# Substitutions in a minibinder against a bacterial DNA-binding transcriptional regulator

The binder covered a largely hydrophobic helical surface of its target, a bacterial DNA-binding transcriptional regulator, together with the polar loops beside it. The 75-residue minibinder made most of its contacts through helix 1, with others from helices 2 and 3. All structures and changes in binding were computed, and none was checked by experiment.

Target sequence: MREFDESCLTAPPTLAPRQIKQLRESHHVSQPVFARYLNTSESTVEKWETGAKRPSGIALKMLAVVQKHGLGILG

Starting binder: MSPEDEALLREEEFLQAGLGIIDGIENGDFERFARAARSVDNADDVLEAVRRDIAGDPEMKRTLQRWADAVKAAQ

Folding the sequences together gives this model.
């Protein structure tokens, strides 16, 4: 049986689908624009936001950069 | 631009290259893969980071190796 403290086990540095959506919306960009910024596809961003796909480790690091530093420095 | 901003831009470029490589493999798009791999001076480090991210997917690992070899052979 797995321990029931799943919030602690759900992993820094991951982001929940809702958190990814909130990050994008806080920068006032659409899914296609966000995907271009991250050098990925619109469908990948959509799947992250619905939970159909988990971001890769590289994607999580990029999302963390955006969360910490914003989109402005990066263009 | 501060040294910290320069380091952030280099990290972003590294992560964007990794995301482009993964996207190319997922979509069967060698041109996208190759362009992403050539976008940075340290392509081998980026390819290794991607290899770690896709370690659980033998087909993606095989594609990564074949396409990385092809890109290096063309240089």
């Amino acid at each position: 049986m797995r321990e029931f403290d799943e919030s602690c086990l759900t992993a820094p540095p991951t982001l929940a689908p809702r958190q990814i959506k909130q990050l994008r919306e806080s920068h006032h960009v659409s899914q296609p624009v966000f995907a271009r910024y991250l050098n990925t596809s619109e469908s990948t961003v959509e799947k992250w936001e619905t939970g159909a796909k988990r971001p890769s480790g590289i994607a999580l690091k990029m999302l963390a950069v955006v969360q910490k530093h914003g989109l402005g420095i990066l263009g | 631009m501060s040294p910290e901003d320069e380091a952030l831009l280099r990290e972003e470029e590294f992560l964007q290259a990794g995301l482009g490589i993964i996207d190319g493999i997922e979509n069967g798009d060698f041109e996208r893969f190759a362009r992403a791999a050539r976008s940075v001076d340290n392509a081998d480090d980026v390819l290794e980071a991607v290899r770690r991210d896709i370690a659980g997917d033998p087909e993606m690992k095989r594609t990564l190796q074949r396409w990385a070899d092809a890109v290096k052979a063309a240089q």

Each variant was built from and compared with the reference, the best design up to that point.

## The hydrophobic center around target Ile58

Ala49 in binder helix 3, which only grazed target Ile58, was changed to Leu. When this substitution was modeled, the complex was strongly destabilized. Leu49 rested against Ile58, so the contacts alone did not explain the loss.

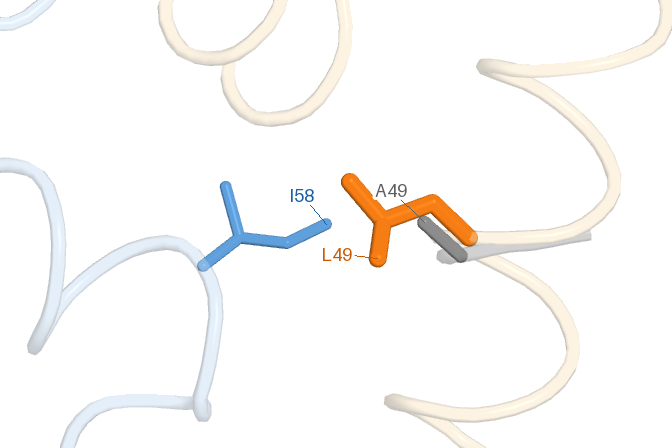
Ala49 to Leu beside target Ile58, with the old binder overlaid on the new pose (old side chain gray, new orange, target blue). These views use one predicted model apiece and draw its polar contacts as dashes; some don't hold up in repeat predictions, and the text doesn't count them.

The next variant combined Glu12 to Tyr, Leu15 to Met and Asp53 to Arg. In helix 1, Glu12 had touched target Met62 and Leu74, and Leu15 target Ile58, Lys61 and Met62; in helix 3, Asp53 had hydrogen-bonded to target Ser56, Gly57 and Ile58. The variant was predicted to be a much weaker binder than the reference. It could not be placed reliably on the target, and no single substitution could be blamed.

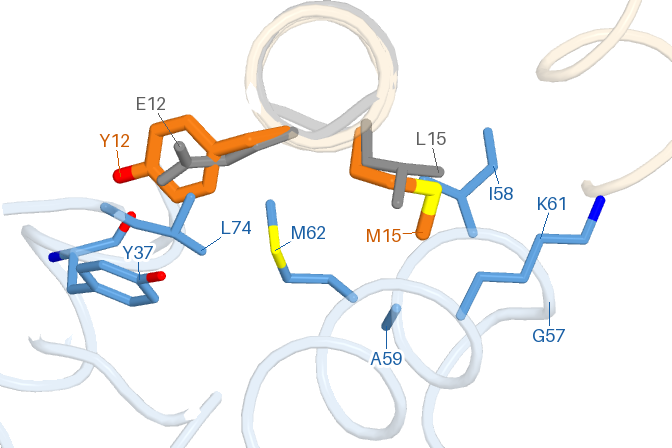
Glu12 to Tyr and Leu15 to Met, overlaid on the earlier pose near target Ile58, Lys61, Met62 and Leu74.

Gly18 to Met added a side chain where helix 1 lightly brushed target Ile58. The predicted result was a large setback. Met18 lay against Ile58, but its bulk may have hindered the close approach that glycine allowed.

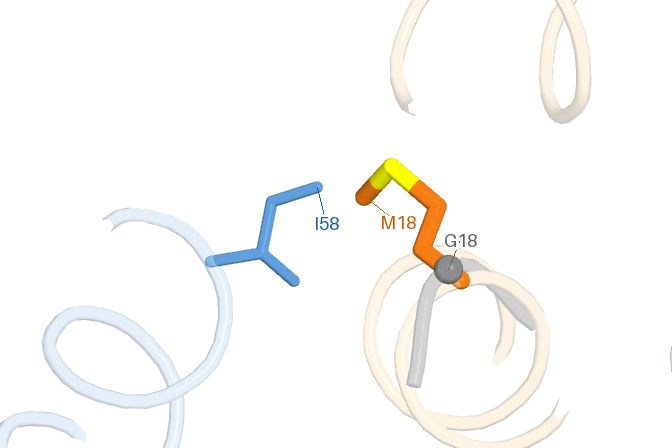
Gly18 to Met beside target Ile58.

## The polar loops and the flanks of the site

Arg32 in helix 2, which hydrogen-bonded to the side chain and backbone of target Asn39, was changed to Lys. Predicted binding went up, and this variant became the reference. Lys32 kept the backbone bond and settled against Asn39, while binder Gln16 stopped packing there. The smaller charged group may have fitted this loop more easily.

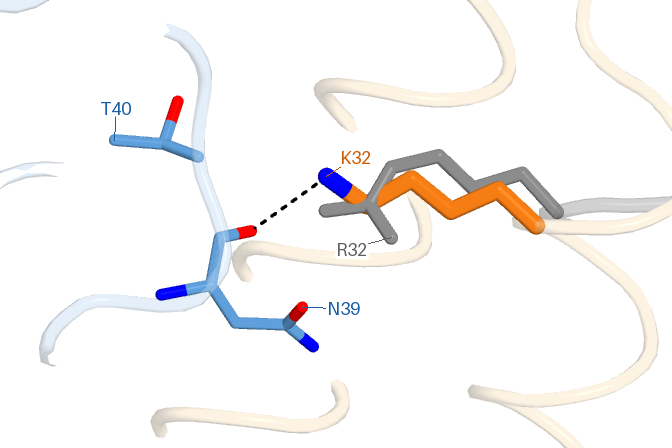
Arg32 to Lys beside target Asn39 and Thr40.

Leu8 to Glu, Glu26 to Leu and Ala49 to Ile were made together. At opposite ends of helix 1, Leu8 had contacted target His69 and Ile73, and Glu26 had formed a salt bridge with target Lys53; Ala49 had grazed target Ile58. After these substitutions, the binder was expected to bind far more loosely. No dependable pose emerged, although losing both a hydrophobic contact and a charge pair could have contributed.

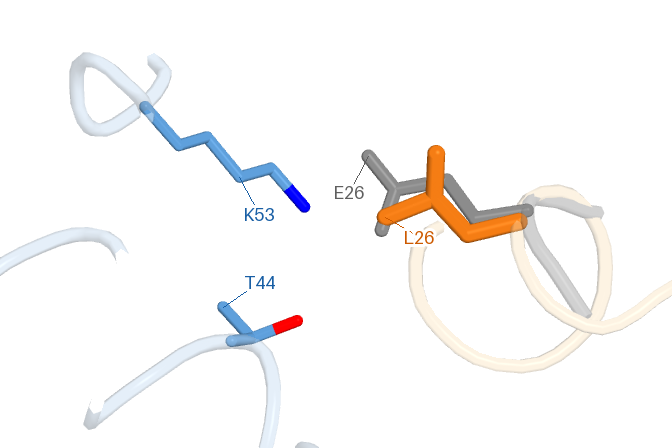
Glu26 to Leu, overlaid on the earlier pose near target Thr44 and Lys53.

Leu15, which in this reference lay against target Lys61 and Met62, was changed to Glu. The substitution seemed to diminish predicted affinity. Glu15 kept both neighbors, and new contacts joined binder Leu9 to target Leu74, binder Glu11 to target Val65, and binder Glu12 to target Tyr37. These apparently did not repay the cost of moving a carboxylate from water onto a largely nonpolar surface.

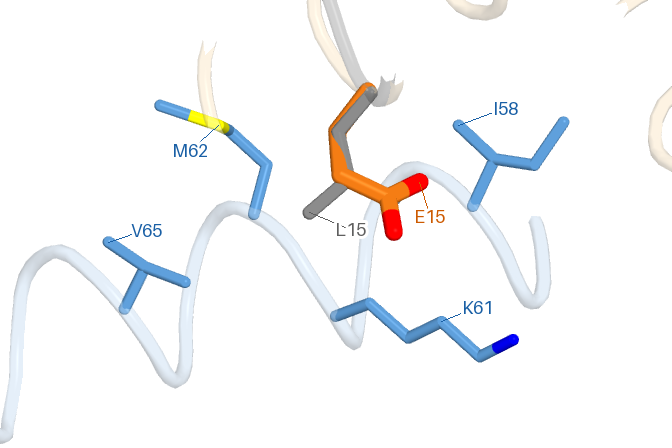
Leu15 to Glu among target Ile58, Lys61, Met62 and Val65.

Asp53 to Val replaced a residue that hydrogen-bonded to target Ser56 and to the backbone of target Gly57 and Ile58. In the model, the complex was destabilized. Val53 still touched Ser56 and Ile58 but formed none of these bonds. Backbone amides are exposed at the start of a helix, and those of the target probably favored an acceptor here.

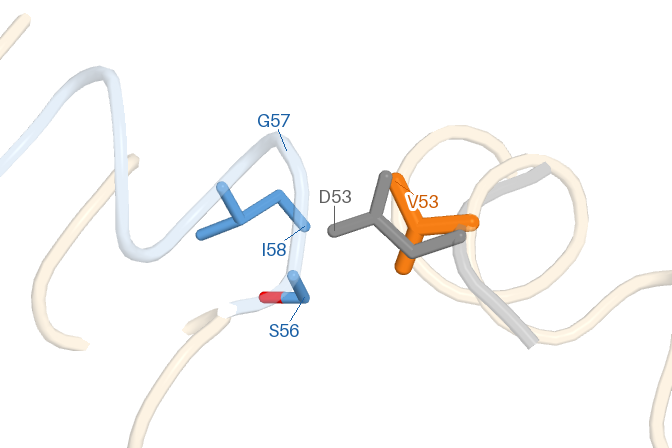
Asp53 to Val beside target Ser56, Gly57 and Ile58.

Asp23 in helix 1 was changed to His. In the reference it hydrogen-bonded to target Thr40 and to both the side chain and backbone of target Ser41. The variant was computed to be by far the weaker binder. His23 touched both residues without bonding to them, and binder Lys32 shifted its bond from the backbone of target Asn39 to the side chain. The ring probably could not reproduce the carboxylate's bonding geometry.

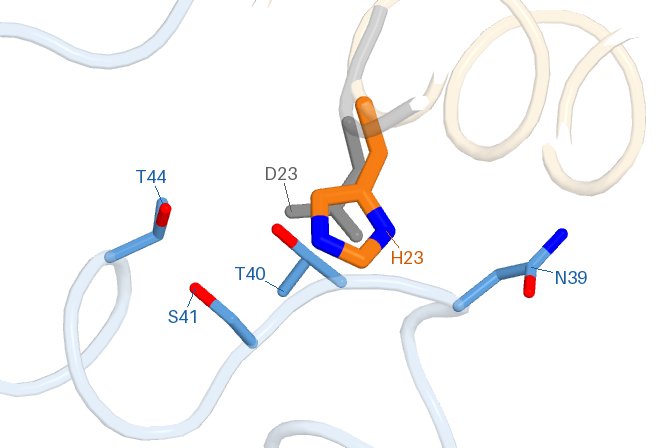
Asp23 to His near target Asn39, Thr40 and Ser41.

Asp23 to Leu exchanged the same hydrogen-bonding residue for a nonpolar one of similar shape. The prediction amounted to a major setback. Leu23 contacted target Thr40 and Ser41 without hydrogen bonds, binder Lys32 shifted as before, and binder Leu19 lost target Leu38. Together, the two variants suggested that this loop needed the aspartate's polar bonds more than filled space.

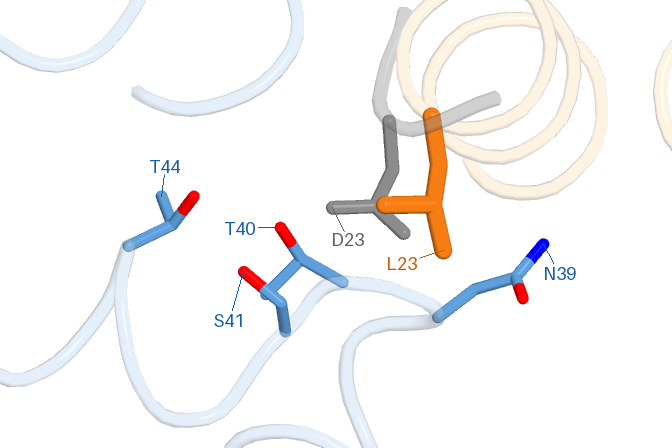
Asp23 to Leu near target Asn39, Thr40 and Ser41.

Glu11 to Asp shortened a helix 1 side chain that just reached target Val65. Computed binding went down. Asp11 had no lasting contact with the target. So marginal a contact hardly explained the loss, and aspartate's lower helix propensity may have mattered.

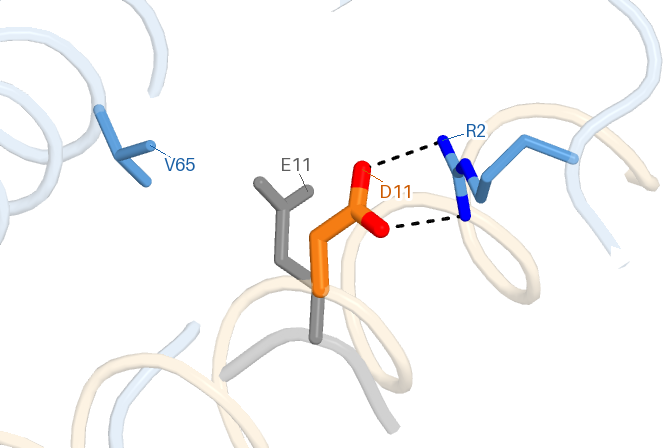
Glu11 to Asp with target Arg2 and Val65.

Gly18 to Tyr placed an aromatic ring where glycine had skimmed target Ile58. With this substitution, the binder was predicted to hold much more loosely. Its position on the target was uncertain, but the result, like that for methionine, suggested little room for bulk.

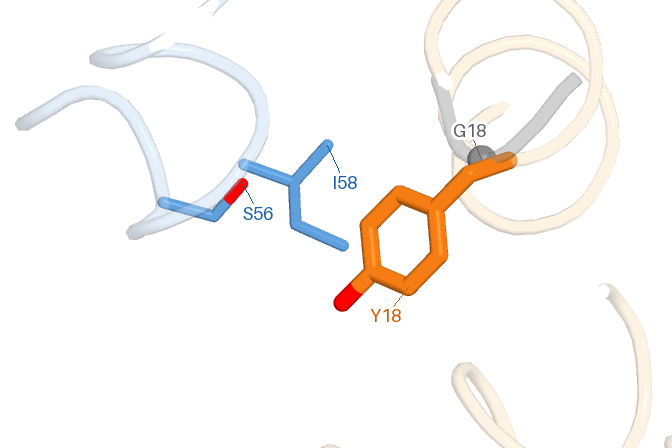
Gly18 to Tyr near target Ser56 and Ile58.

Glu26 to Gly removed the side chain that paired with target Lys53. This appeared to reduce modeled affinity. Gly26 made no persistent contact, so the missing salt bridge was a likely cause, perhaps along with a more flexible helix end.

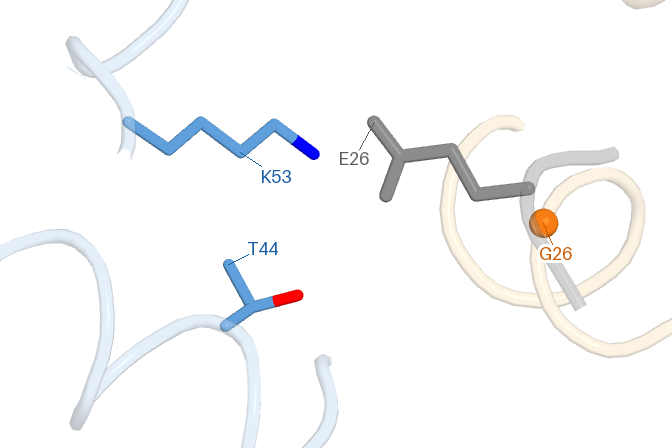
Glu26 to Gly with target Thr44 and Lys53.

## Target Asn39 and the C-terminal patch

Glu6 to Arg and Glu13 to Arg in helix 1 were combined with Ala36 to Ser in helix 2. None of the original residues touched the target consistently. The modeled complex was stabilized, and all three substitutions were carried forward. Ser36 hydrogen-bonded to target Asn39, whereas neither arginine found a steady partner. Binder Leu8 also reached target Leu74, and binder Asp23 lost its bond to target Thr40. The new bond or the binder's reduced negative charge may have helped, but their effects were not separated.

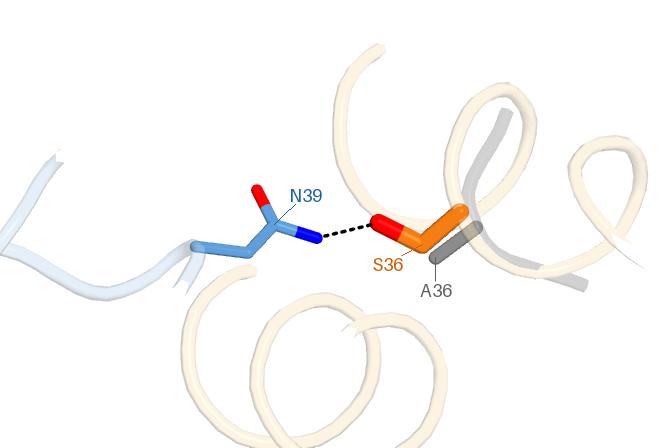
Ala36 to Ser beside target Asn39.

Glu12, by then resting only on target Met62, was changed to Ile. This variant was predicted to be the stronger binder and became the reference. Ile12 nestled against target Val65, Ile73 and Leu74. Binder Gln16 gained a bond to the Leu74 backbone, while binder Leu8 lost contact with that residue. A branched hydrocarbon probably suited this nonpolar patch better than a carboxylate.

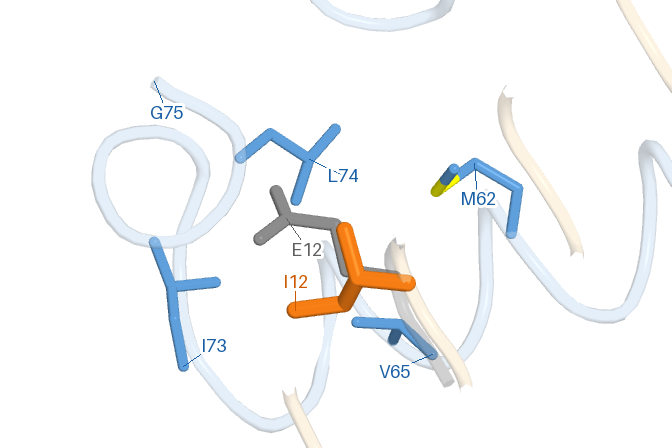
Glu12 to Ile among target Met62, Val65, Ile73 and Leu74.

Ile12 to Gln then put an amide in place of the side chain covering that patch. The computed outcome was a setback. Gln12 touched target Ile73 and Leu74 and bonded to the Ile73 backbone, but it lost target Val65, and the bond from binder Gln16 to Leu74 disappeared. Nonpolar coverage seemed more valuable here than a hydrogen bond.

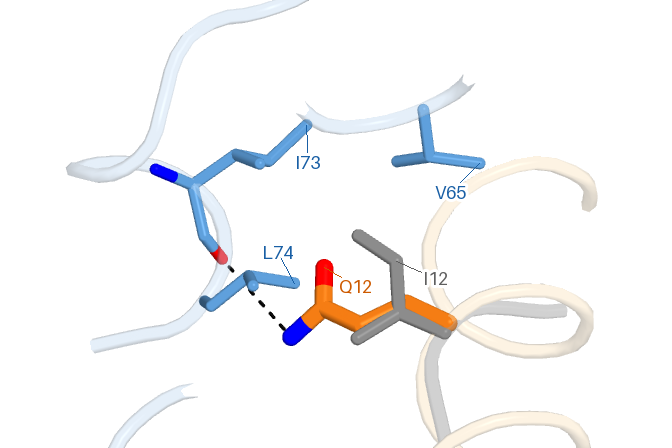
Ile12 to Gln among target Val65, Ile73 and Leu74.

Gly20 in helix 1, whose backbone hydrogen-bonded to that of target Asn39, was changed to Lys. Predicted binding fell sharply. Lys20 leaned on Asn39 without that bond. Binder Gln16 and Asp23 lost bonds to target Tyr37 and Ser41, respectively, and binder Leu19 lost target Leu38. The added side chain probably pushed the loop away from the helix.

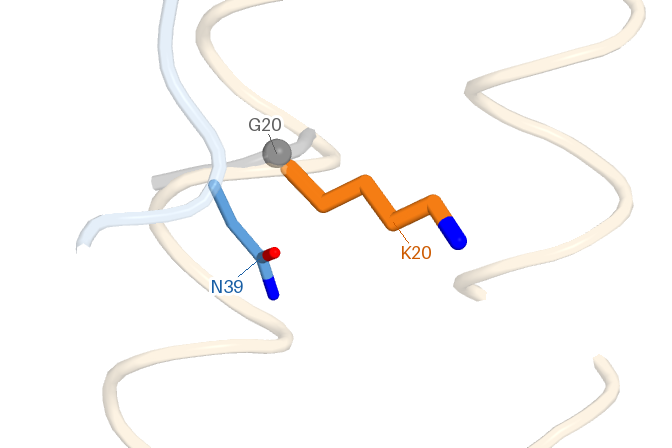
Gly20 to Lys beside target Asn39.

Gly20 to Pro altered the same backbone contact. Afterward, the binder was expected to bind much less tightly. Pro20 touched target Asn39 without bonding, binder Gln16 and Lys32 lost their bonds to the backbone of target Tyr37 and Asn39, and binder Asp23 left target Thr40. Proline adds bulk, lacks an amide hydrogen and distorts helices, any of which could have disturbed this close junction.

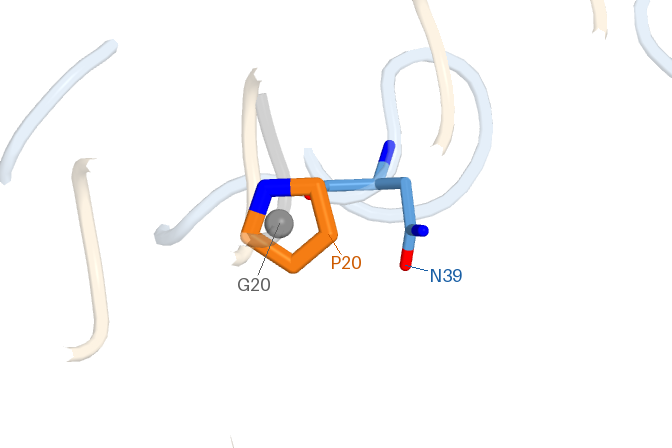
Gly20 to Pro beside target Asn39.

## Binder helix 3 and the region around target Ser56

Leu8 to Ser, Ala49 to Val and Asp53 to Trp were introduced together. Leu8 had covered target His69 and Ile73, Ala49 had grazed target Ile58, and Asp53 had bonded to target Ser56 through Ile58. The combination seemed to diminish predicted affinity greatly. Ser8 scarcely reached its neighbors, Val49 contacted target Cys8 and Ile58, and Trp53 lay on target Ser56 and Gly57 without hydrogen bonds. Lost packing and lost bonds were both plausible causes.

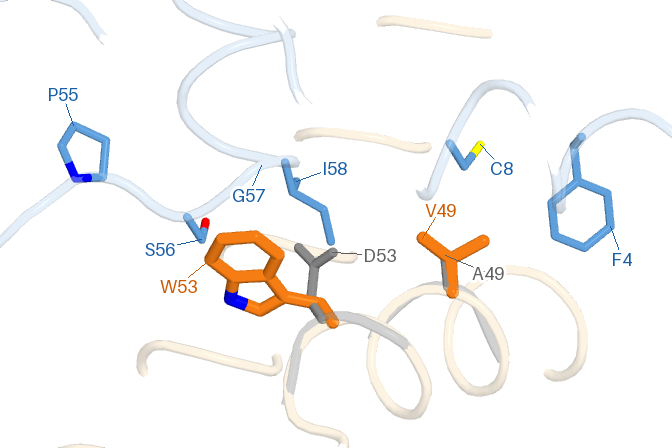
Asp53 to Trp and Ala49 to Val near target Cys8, Ser56, Gly57 and Ile58, with the old binder overlaid on the new pose.

Asp53 to Glu lengthened the side chain bonded to target Ser56, Gly57 and Ile58. When it was modeled, the complex was essentially unaffected, and the reference was retained. Glu53 kept the bond to the Gly57 backbone and contacted Gly57 and Ile58. Set against the valine result, this suggested that a carboxylate at the start of the target helix mattered more than its exact bonding pattern.

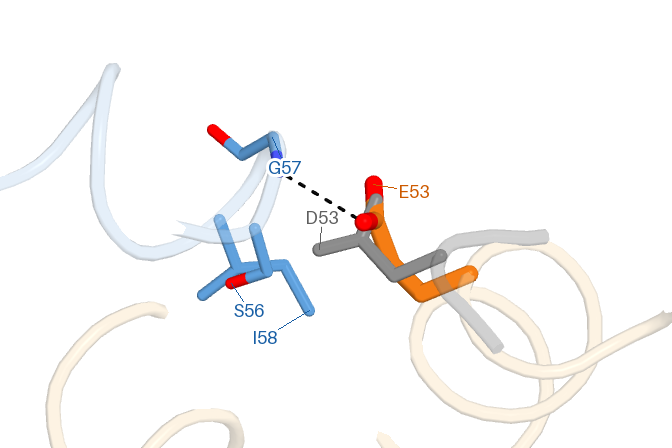
Asp53 to Glu beside target Ser56, Gly57 and Ile58.

## The interface as a whole

The best design carried Glu6 to Arg, Glu12 to Ile, Glu13 to Arg, Arg32 to Lys and Ala36 to Ser. It was predicted to bind far better than the starting binder, and its interface was modeled with confidence.

Final binder: MSPEDRALLREIRFLQAGLGIIDGIENGDFEKFARSARSVDNADDVLEAVRRDIAGDPEMKRTLQRWADAVKAAQ

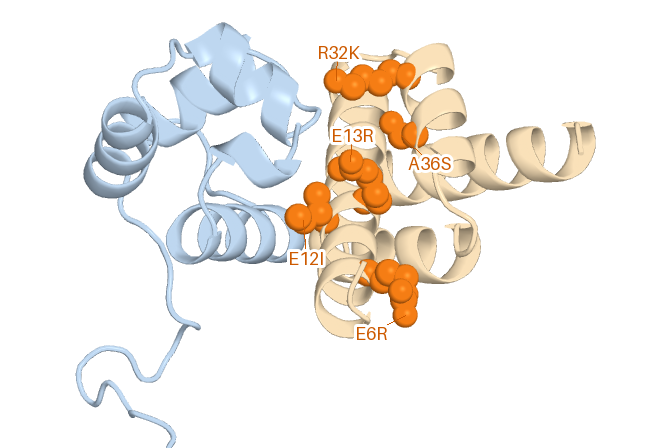
The final complex, with the target pale blue, the binder pale orange and side chains that differ from the start as orange spheres.

The predictions favored a nonpolar stripe along binder helix 1, with Ile12 on target Val65, Ile73 and Leu74, and Leu15 on target Lys61 and Met62. Binder Leu8, Leu19 and Val50 completed the hydrophobic contact, although none was varied alone.

Around this stripe, they favored binder carboxylates: Asp23 at target Thr40 and Ser41, Glu26 opposite target Lys53, and Asp or Glu at position 53 against the backbone of target Gly57. Target Asn39 was held by binder Gln16, Gly20, Lys32 and Ser36, with Lys preferred to Arg at position 32 and Ser36 supported only in combination.

The predictions disfavored bulk at binder Gly18, Gly20 and Ala49, polar side chains at positions 12 and 15, shortening of Glu11, and removal of the interface carboxylates.